Interviewer: What surface does this antibody Fv cover?

Designer: A largely acidic patch of helices and neighbouring loops on the ascorbate-specific IIB component of a PTS system from Clostridia.

Interviewer: Here is the target: MKIATACGCGLGTCLLLKMTCERALKEMEITNFNVAHGDLGTMINADCDFFVITSDLEKYFDGSGKKYVSVQNVAGTDEMKEKLQTIIEELNL

And the starting design: VH: EVQLVESGGGLVQPGGSLRLSCAASGFDFKYKSFHWVRQAPGKGLEWVAVVYPLDGRTNYADSVKGRFTISADTSKNTAYLQMNSLRAEDTAVYYCSRGIIDLKYAMDYWGQGTLVTVSS VL: DIQMTQSPSSLSASVGDRVTITCRASQDIGNDLAWYQQKPGKAPKLLIYSADNLQSGVPSRFSGSRSGTDFTLTISSLQPEDFATYYCQQIDYRRLTYTFGQGTKVEIK

Predicted starting complex, target first:
Amino acid sequence: MKIATACGCGLGTCLLLKMTCERALKEMEITNFNVAHGDLGTMINADCDFFVITSDLEKYFDGSGKKYVSVQNVAGTDEMKEKLQTIIEELNL
Amino acid sequence: EVQLVESGGGLVQPGGSLRLSCAASGFDFKYKSFHWVRQAPGKGLEWVAVVYPLDGRTNYADSVKGRFTISADTSKNTAYLQMNSLRAEDTAVYYCSRGIIDLKYAMDYWGQGTLVTVSS
Amino acid sequence: DIQMTQSPSSLSASVGDRVTITCRASQDIGNDLAWYQQKPGKAPKLLIYSADNLQSGVPSRFSGSRSGTDFTLTISSLQPEDFATYYCQQIDYRRLTYTFGQGTKVEIK
Repeated sequence: MKIATACGCGLGTCLLLKMTCERALKEMEITNFNVAHGDLGTMINADCDFFVITSDLEKYFDGSGKKYVSVQNVAGTDEMKEKLQTIIEELNL
Repeated sequence: EVQLVESGGGLVQPGGSLRLSCAASGFDFKYKSFHWVRQAPGKGLEWVAVVYPLDGRTNYADSVKGRFTISADTSKNTAYLQMNSLRAEDTAVYYCSRGIIDLKYAMDYWGQGTLVTVSS
Repeated sequence: DIQMTQSPSSLSASVGDRVTITCRASQDIGNDLAWYQQKPGKAPKLLIYSADNLQSGVPSRFSGSRSGTDFTLTISSLQPEDFATYYCQQIDYRRLTYTFGQGTKVEIK
């Protein structure tokens, strides 16, 4: 599965979001994934199955037809696993 | 290492009750599915019940609905099967198994089973 | 509810034979099917998930395929360790249904 992570600003925050996403996937025993990271402007048009974003970006994705989940805490592995399980089931990935 | 260990099987009279336990270790319990699958002597596999600990989703085979209750306790990494109003046809080896999302919840690990005998 | 009809109920074969086991769903289930191997006195072992994906550690002589509601498990060259009972299972985590076929026993000829 191809996942695009995006955050509002700060390259360190975007990388941390990617790292949290990858850690969550590994703990869920998911092995076939690719996670890209970047700022919103770079990632909004990425070719992916779904987006993982910070909650402040929801307004840019709502109504766009893009599939996404959002997190409150970019380092929150448990929150991330819950959100990932929901969207992976929804999309049957 | 992933382990699933069933316990609580035994001999019980018809109409009686029994509680099976499936102790899980070596993986993140909350984000998996857990199943009970039974096999009567000399017969095939019969799926009995599922629980998803994350959100509490459950379902049951028609043959056990209203009599059996599956549950999960994430603090103990354990799934349970409460079996009430037992019948002779419930006699089987009961396996616990887990499903993982990467395999579309196919059952990649199984316990060794616990025998339940319902007889007078 | 979905019925899974597995055939044959048993077969005899020799080492080196190509073995084919079929499973029919009573309605369209997409690729929501798994295959398991069970040896006497042991728990089942996952072989194939999502109709045609080989589980890690399973020999490449095992394969799965789908045509509509008909699913096939193939063993390209039967080995001595492959004499066992094989089960298909419908797995629908959206409807929470997990129905097994009745099994196929593969015996030495």

Designer: Binder residues carry HC or LC, for heavy or light chain; unprefixed residues are the target's. Numbering is sequential along each chain. All structures and effects here are computed predictions, unverified by measurement.

Interviewer: Is HC D28L with HC R98L expected to enhance or reduce affinity?

Designer: Expected to reduce it greatly. HC D28 in CDR-H1 forms a salt bridge with K81, and HC R98 in CDR-H3 forms one with E29. Leucines can make neither, and the variant has no reliable placement.

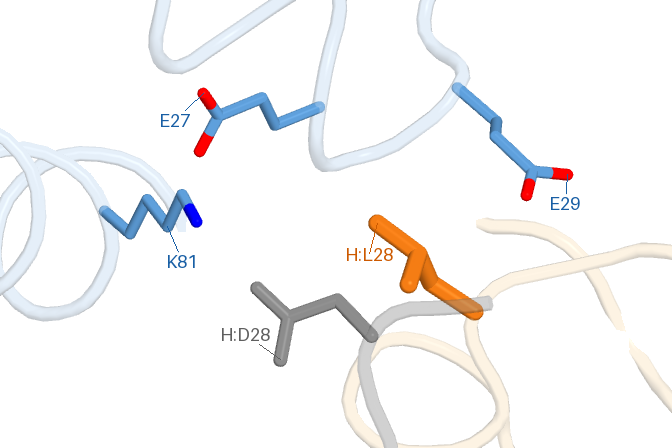
HC D28L near target E27, E29 and K81, with the old side chain gray, the new orange and target residues blue. Here and below, any dashes link polar atoms that lie close in one sampled model; the description keeps to bonds found in a majority of the models.

Interviewer: Does HC Y52E with HC Y105V retain less affinity than the baseline, our best design so far?

Designer: Yes, far less is predicted. HC Y52 in CDR-H2 only grazes Q85 and E89, while HC Y105 in CDR-H3 hydrogen-bonds to both. No convincing complex emerges, perhaps because valine loses those bonds or glutamate repels E89.

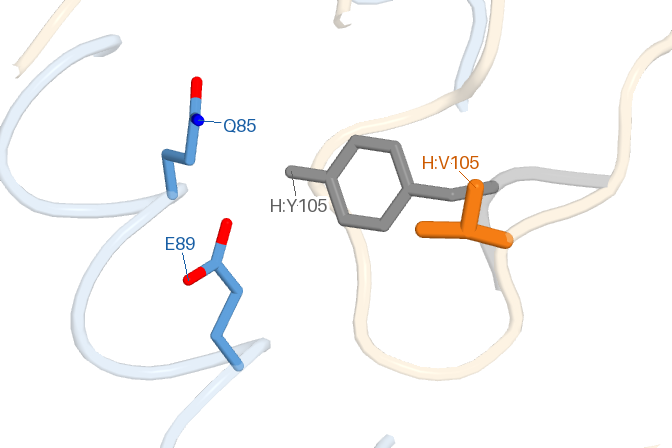
HC Y105V overlaid on the earlier pose, near target Q85 and E89.

Interviewer: Does HC Y52F improve, impair or maintain binding?

Designer: Likely maintains it. Phenylalanine brushes Q85 and E89 just as tyrosine does, so the hydroxyl seems dispensable. The baseline stays.

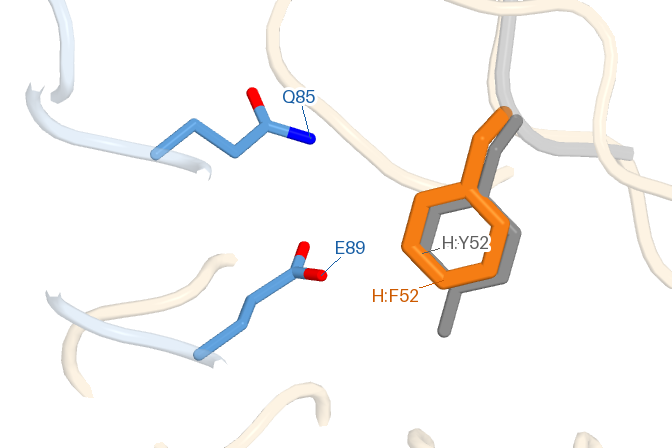
HC Y52F near target Q85 and E89.

Interviewer: Does HC Y105K with LC R94H make the binder less effective?

Designer: Yes, far less, by prediction. The HC Y105 ring rests against E89, and LC R94 in CDR-L3 hydrogen-bonds to the E89 and E90 backbone. The variant's position is uncertain, and either swap could be responsible.

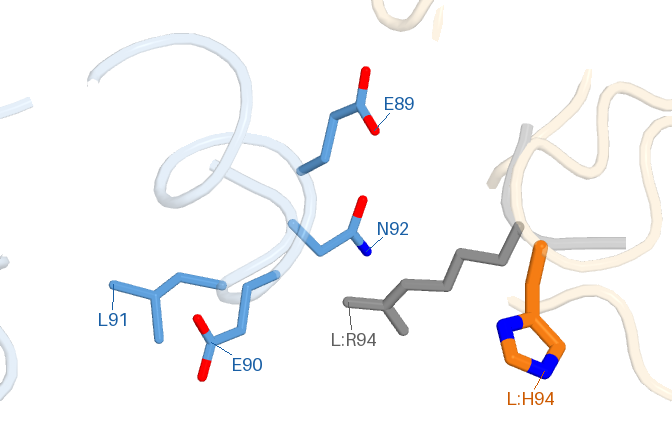
LC R94H overlaid on the earlier pose, near target E89, E90, L91 and N92.

Interviewer: What's the effect of LC R94K?

Designer: Neutral, as modelled. Lysine loses arginine's backbone bonds and only skims E89, E90 and N92, while HC Y31 gains contact with E82. Those bonds appear expendable, but the swap isn't kept.

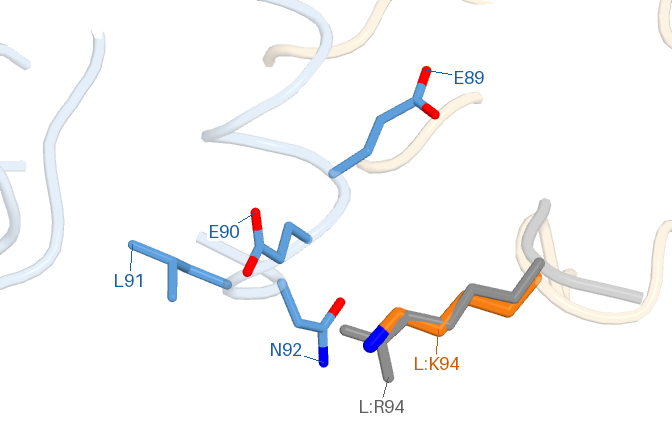
LC R94K near target E89, E90, L91 and N92.

Interviewer: Should HC R57Q with HC I101L enhance or reduce affinity?

Designer: Expect a large reduction. HC R57 in CDR-H2 pairs with E89, and HC I101 in CDR-H3 nestles against I30, Q85 and I88. The variant finds no dependable fit; lost charge or altered branching could explain that.

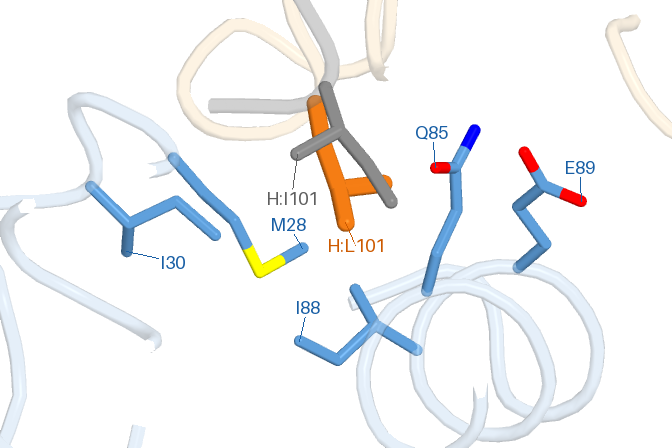
HC I101L near target M28, I30, Q85, I88 and E89.

Interviewer: Does HC R57D alone retain less affinity?

Designer: Yes, far less is expected. The new contacts are uncertain, but an acid replacing E89's positive partner plausibly turns attraction into repulsion.

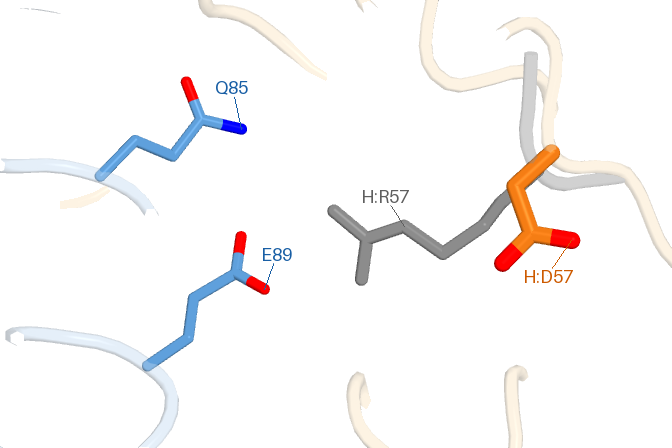
HC R57D overlaid on the earlier pose, near target Q85 and E89.

Interviewer: What's your estimate for HC L54H with HC K104V?

Designer: Likely impairs binding severely. HC L54 in CDR-H2 lies against E82 and Q85, and HC K104 in CDR-H3 against N92 and L93. Without a trustworthy pose for the variant, contacts can't explain the loss.

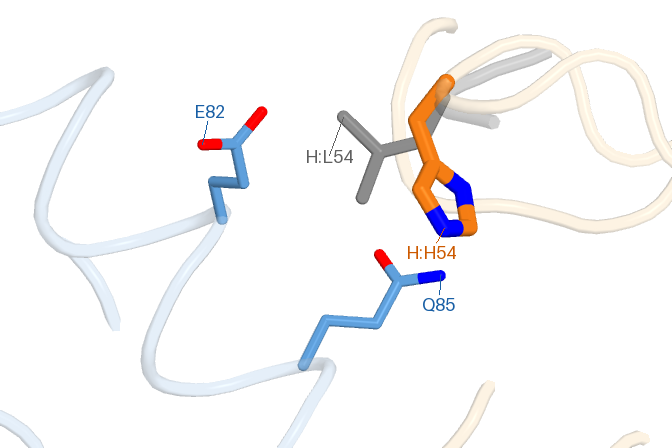
HC L54H overlaid on the earlier pose, near target E82 and Q85.

Interviewer: Does HC I100H make the binder less effective?

Designer: No, it's predicted to be more effective. Isoleucine here in CDR-H3 hardly reaches E29. Histidine sits against it and hydrogen-bonds to the M28 and E29 backbone, suggesting that a polar ring suits this stretch. HC K32 also trades close contact with E29 for a bond to the M28 backbone. This becomes the baseline.

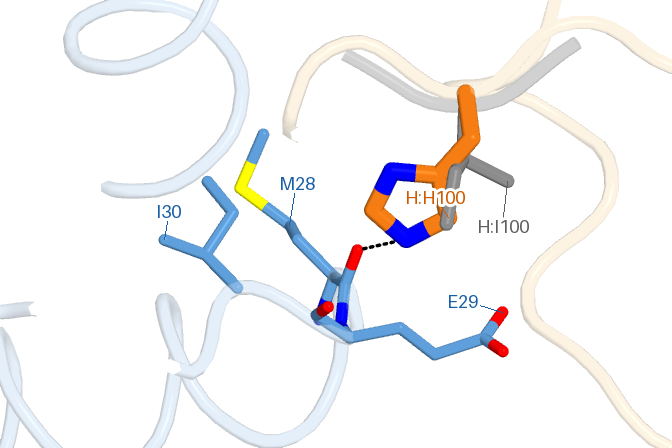
HC I100H near target M28, E29 and I30.

Interviewer: On this baseline, what's the effect of LC R94K?

Designer: Neutral again, in the prediction. Arginine now only grazes E89 and N92, while lysine bonds to the E90 backbone without evident benefit. Arginine stays.

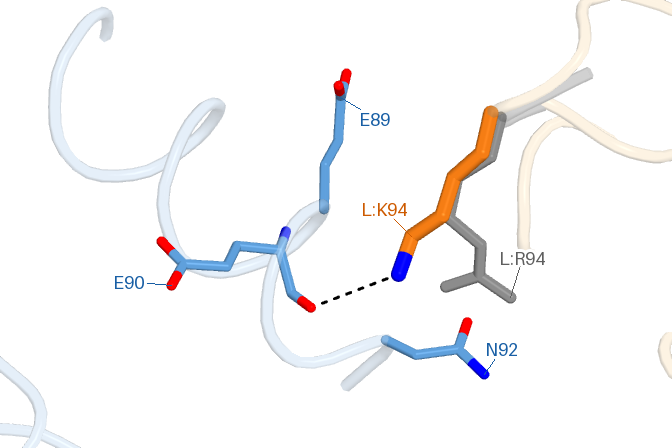
LC R94K near target E89, E90 and N92.

Interviewer: Is HC D28N expected to enhance or reduce affinity?

Designer: Expected to reduce it. Asparagine removes a like charge near E27 and makes backbone hydrogen bonds involving E27 and E29, but gives up the K81 salt bridge. HC R98 also loses E29, and HC Y31 and HC K32 lose bonds to the target backbone. Those losses apparently outweigh the gains.

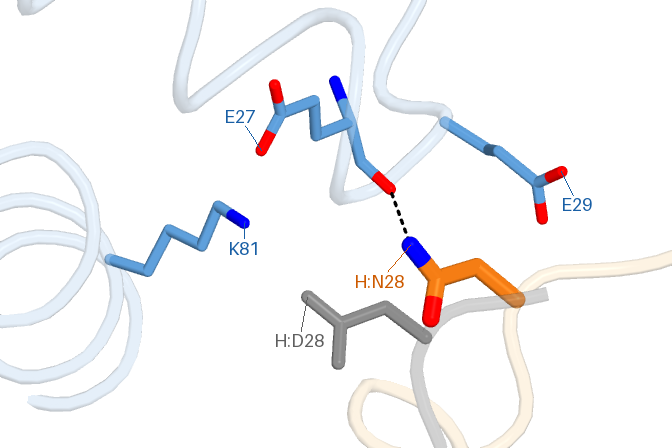
HC D28N near target E27, E29 and K81.

Interviewer: Does HC Y31R retain less affinity than the baseline?

Designer: Yes, far less, as computed. This CDR-H1 tyrosine bonds to the D78 backbone and lies along K81 and Q85. Arginine still touches K81 and bonds to Q85, but the D78 bond goes, as does the bridge from HC D28 to K81. Positive charge beside K81 may be a poor substitute for a ring.

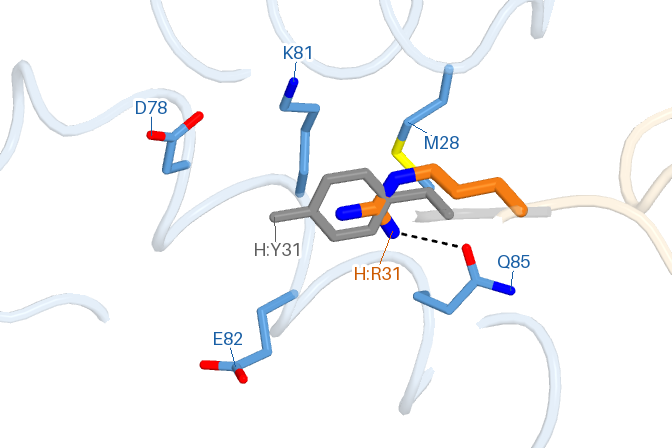
HC Y31R near target M28, D78, K81, E82 and Q85.

Interviewer: Does HC L54S with LC I91T improve, impair or maintain binding?

Designer: Likely improves it. Serine replaces leucine's greasy contact with polar E82 and Q85 by a hydrogen bond to Q85. HC K30 gains a salt bridge to D78, which HC Y31 also engages more closely, though HC Y105 loses its Q85 bond. LC position 91, in CDR-L3, has no lasting target contact either way. Neither swap can be credited alone; both join the baseline.

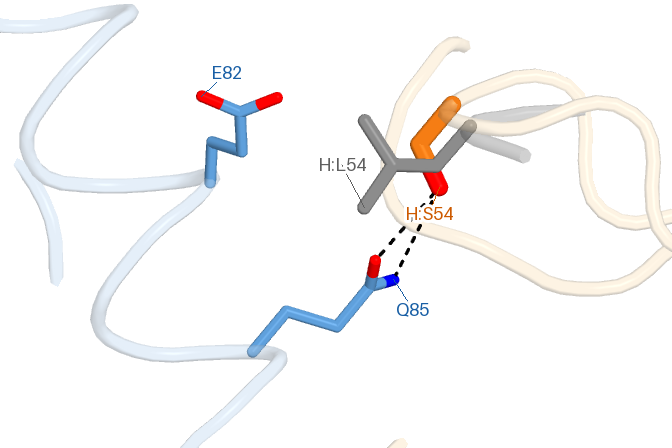
HC L54S near target E82 and Q85.

Interviewer: Does HC D102E render the binder less effective?

Designer: No, more effective, as modelled. This CDR-H3 aspartate touches I30 and bonds to the T31 backbone. Glutamate keeps both contacts and adds bonds to the T31 side chain and N32 backbone, probably through its longer reach. It's carried forward.

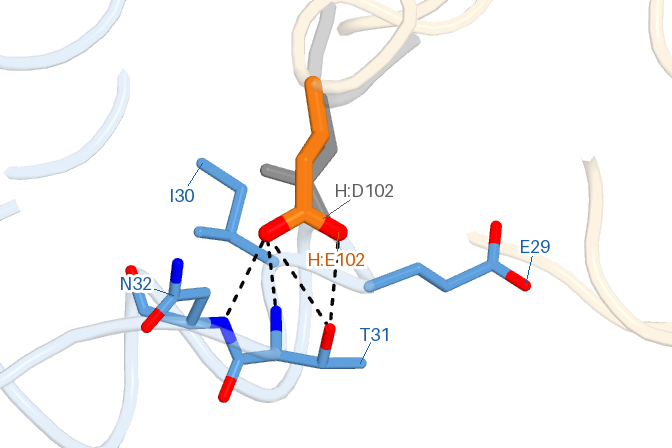
HC D102E near target E29, I30, T31 and N32.

Interviewer: What's the effect of HC F27W with HC Y105L?

Designer: Strongly negative, by prediction. HC F27 in CDR-H1 scarcely meets E29, whereas HC Y105 leans on E89 and bonds to it. The variant can't be placed with confidence. Losing tyrosine may matter, but so may tryptophan's bulk.

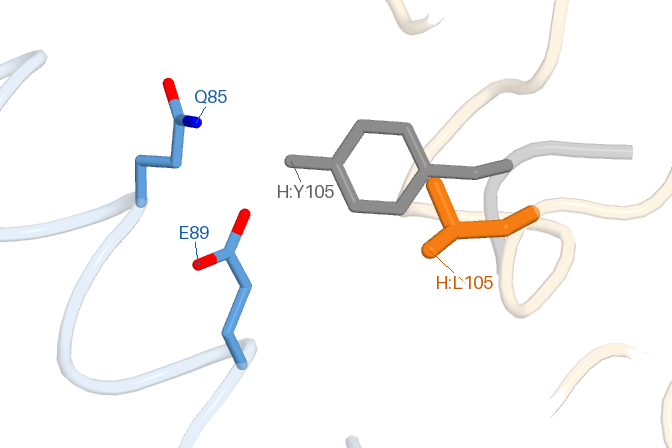
HC Y105L near target Q85 and E89.

Interviewer: Should HC I101P enhance or reduce affinity?

Designer: A sharp reduction is expected. Isoleucine fits against I30, Q85 and I88, while proline merely brushes I88. It probably leaves that space unfilled and may constrain the loop.

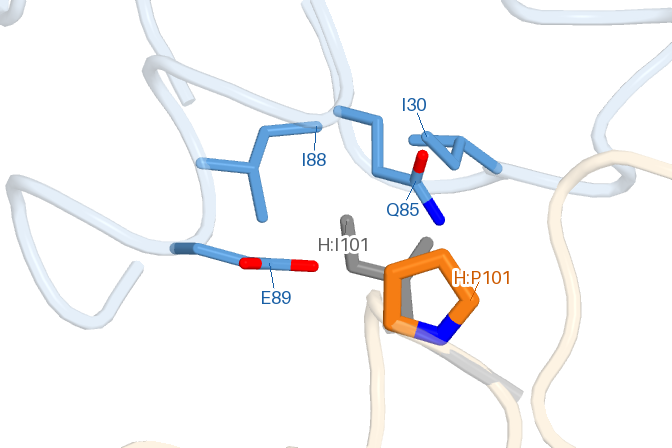
HC I101P near target I30, Q85, I88 and E89.

Interviewer: Does HC Y31F retain less affinity?

Designer: No, about the same is predicted. Phenylalanine loses the D78 bonds and Q85 contact but stays against M28, K81 and E82, while HC K30 gains a bridge to E82. The ring seems more important than the hydroxyl. The baseline keeps tyrosine.

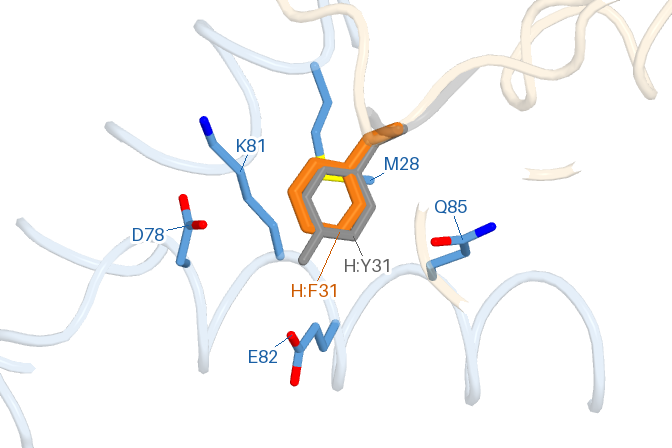
HC Y31F near target M28, D78, K81, E82 and Q85.

Interviewer: What's your estimate for HC R98D?

Designer: Likely impairs binding greatly. The E29 salt bridge disappears, and aspartate, presumably repelled, makes no stable target contact. HC K30 and HC Y31 also lose their bonds to D78.

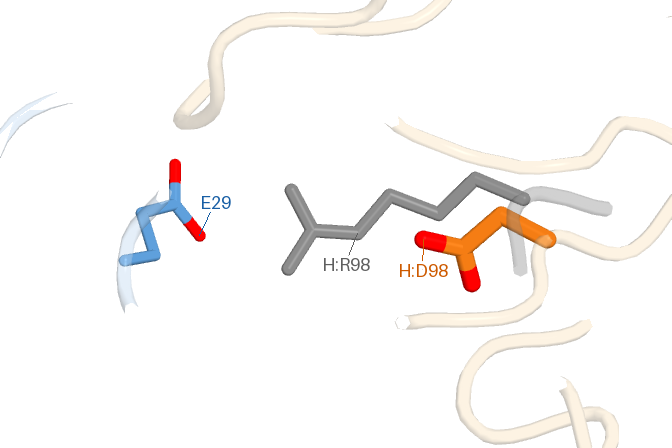
HC R98D near target E29.

Interviewer: Which design comes out best?

Designer: The one carrying HC L54S, HC I100H, HC D102E and LC I91T. It's predicted to bind far better than the start, with a confidently modelled interface.

Its sequence: VH: EVQLVESGGGLVQPGGSLRLSCAASGFDFKYKSFHWVRQAPGKGLEWVAVVYPSDGRTNYADSVKGRFTISADTSKNTAYLQMNSLRAEDTAVYYCSRGHIELKYAMDYWGQGTLVTVSS VL: DIQMTQSPSSLSASVGDRVTITCRASQDIGNDLAWYQQKPGKAPKLLIYSADNLQSGVPSRFSGSRSGTDFTLTISSLQPEDFATYYCQQTDYRRLTYTFGQGTKVEIK

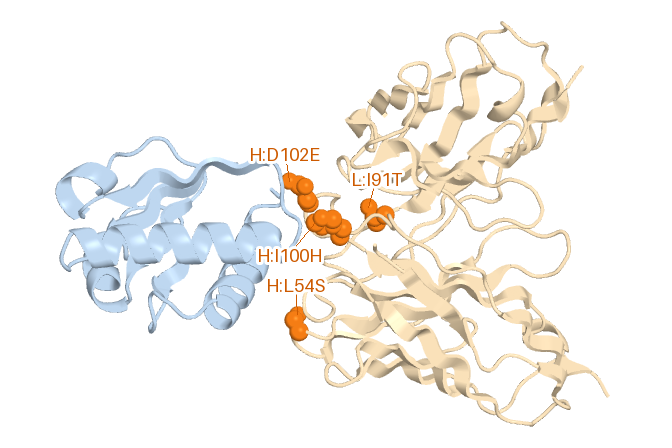
The final complex, with the target pale blue, the binder pale orange and side chains that differ from the start as orange spheres.

Interviewer: So what does this target want from a binder?

Designer: The predictions favor locally matched charges: arginines at HC 57 and HC 98 for E89 and E29, and aspartate at HC 28 for K81. They favor an aromatic ring at HC 31, isoleucine at HC 101, and polar side chains that reach the target backbone, namely histidine at HC 100 and glutamate at HC 102. Serine at HC 54 and tyrosine at HC 105 look useful, though only paired swaps support them. HC 52 tolerates phenylalanine, and LC 94 lysine. Avoid acids at HC 57 or HC 98, removing the charge at HC 28, arginine at HC 31 and proline at HC 101.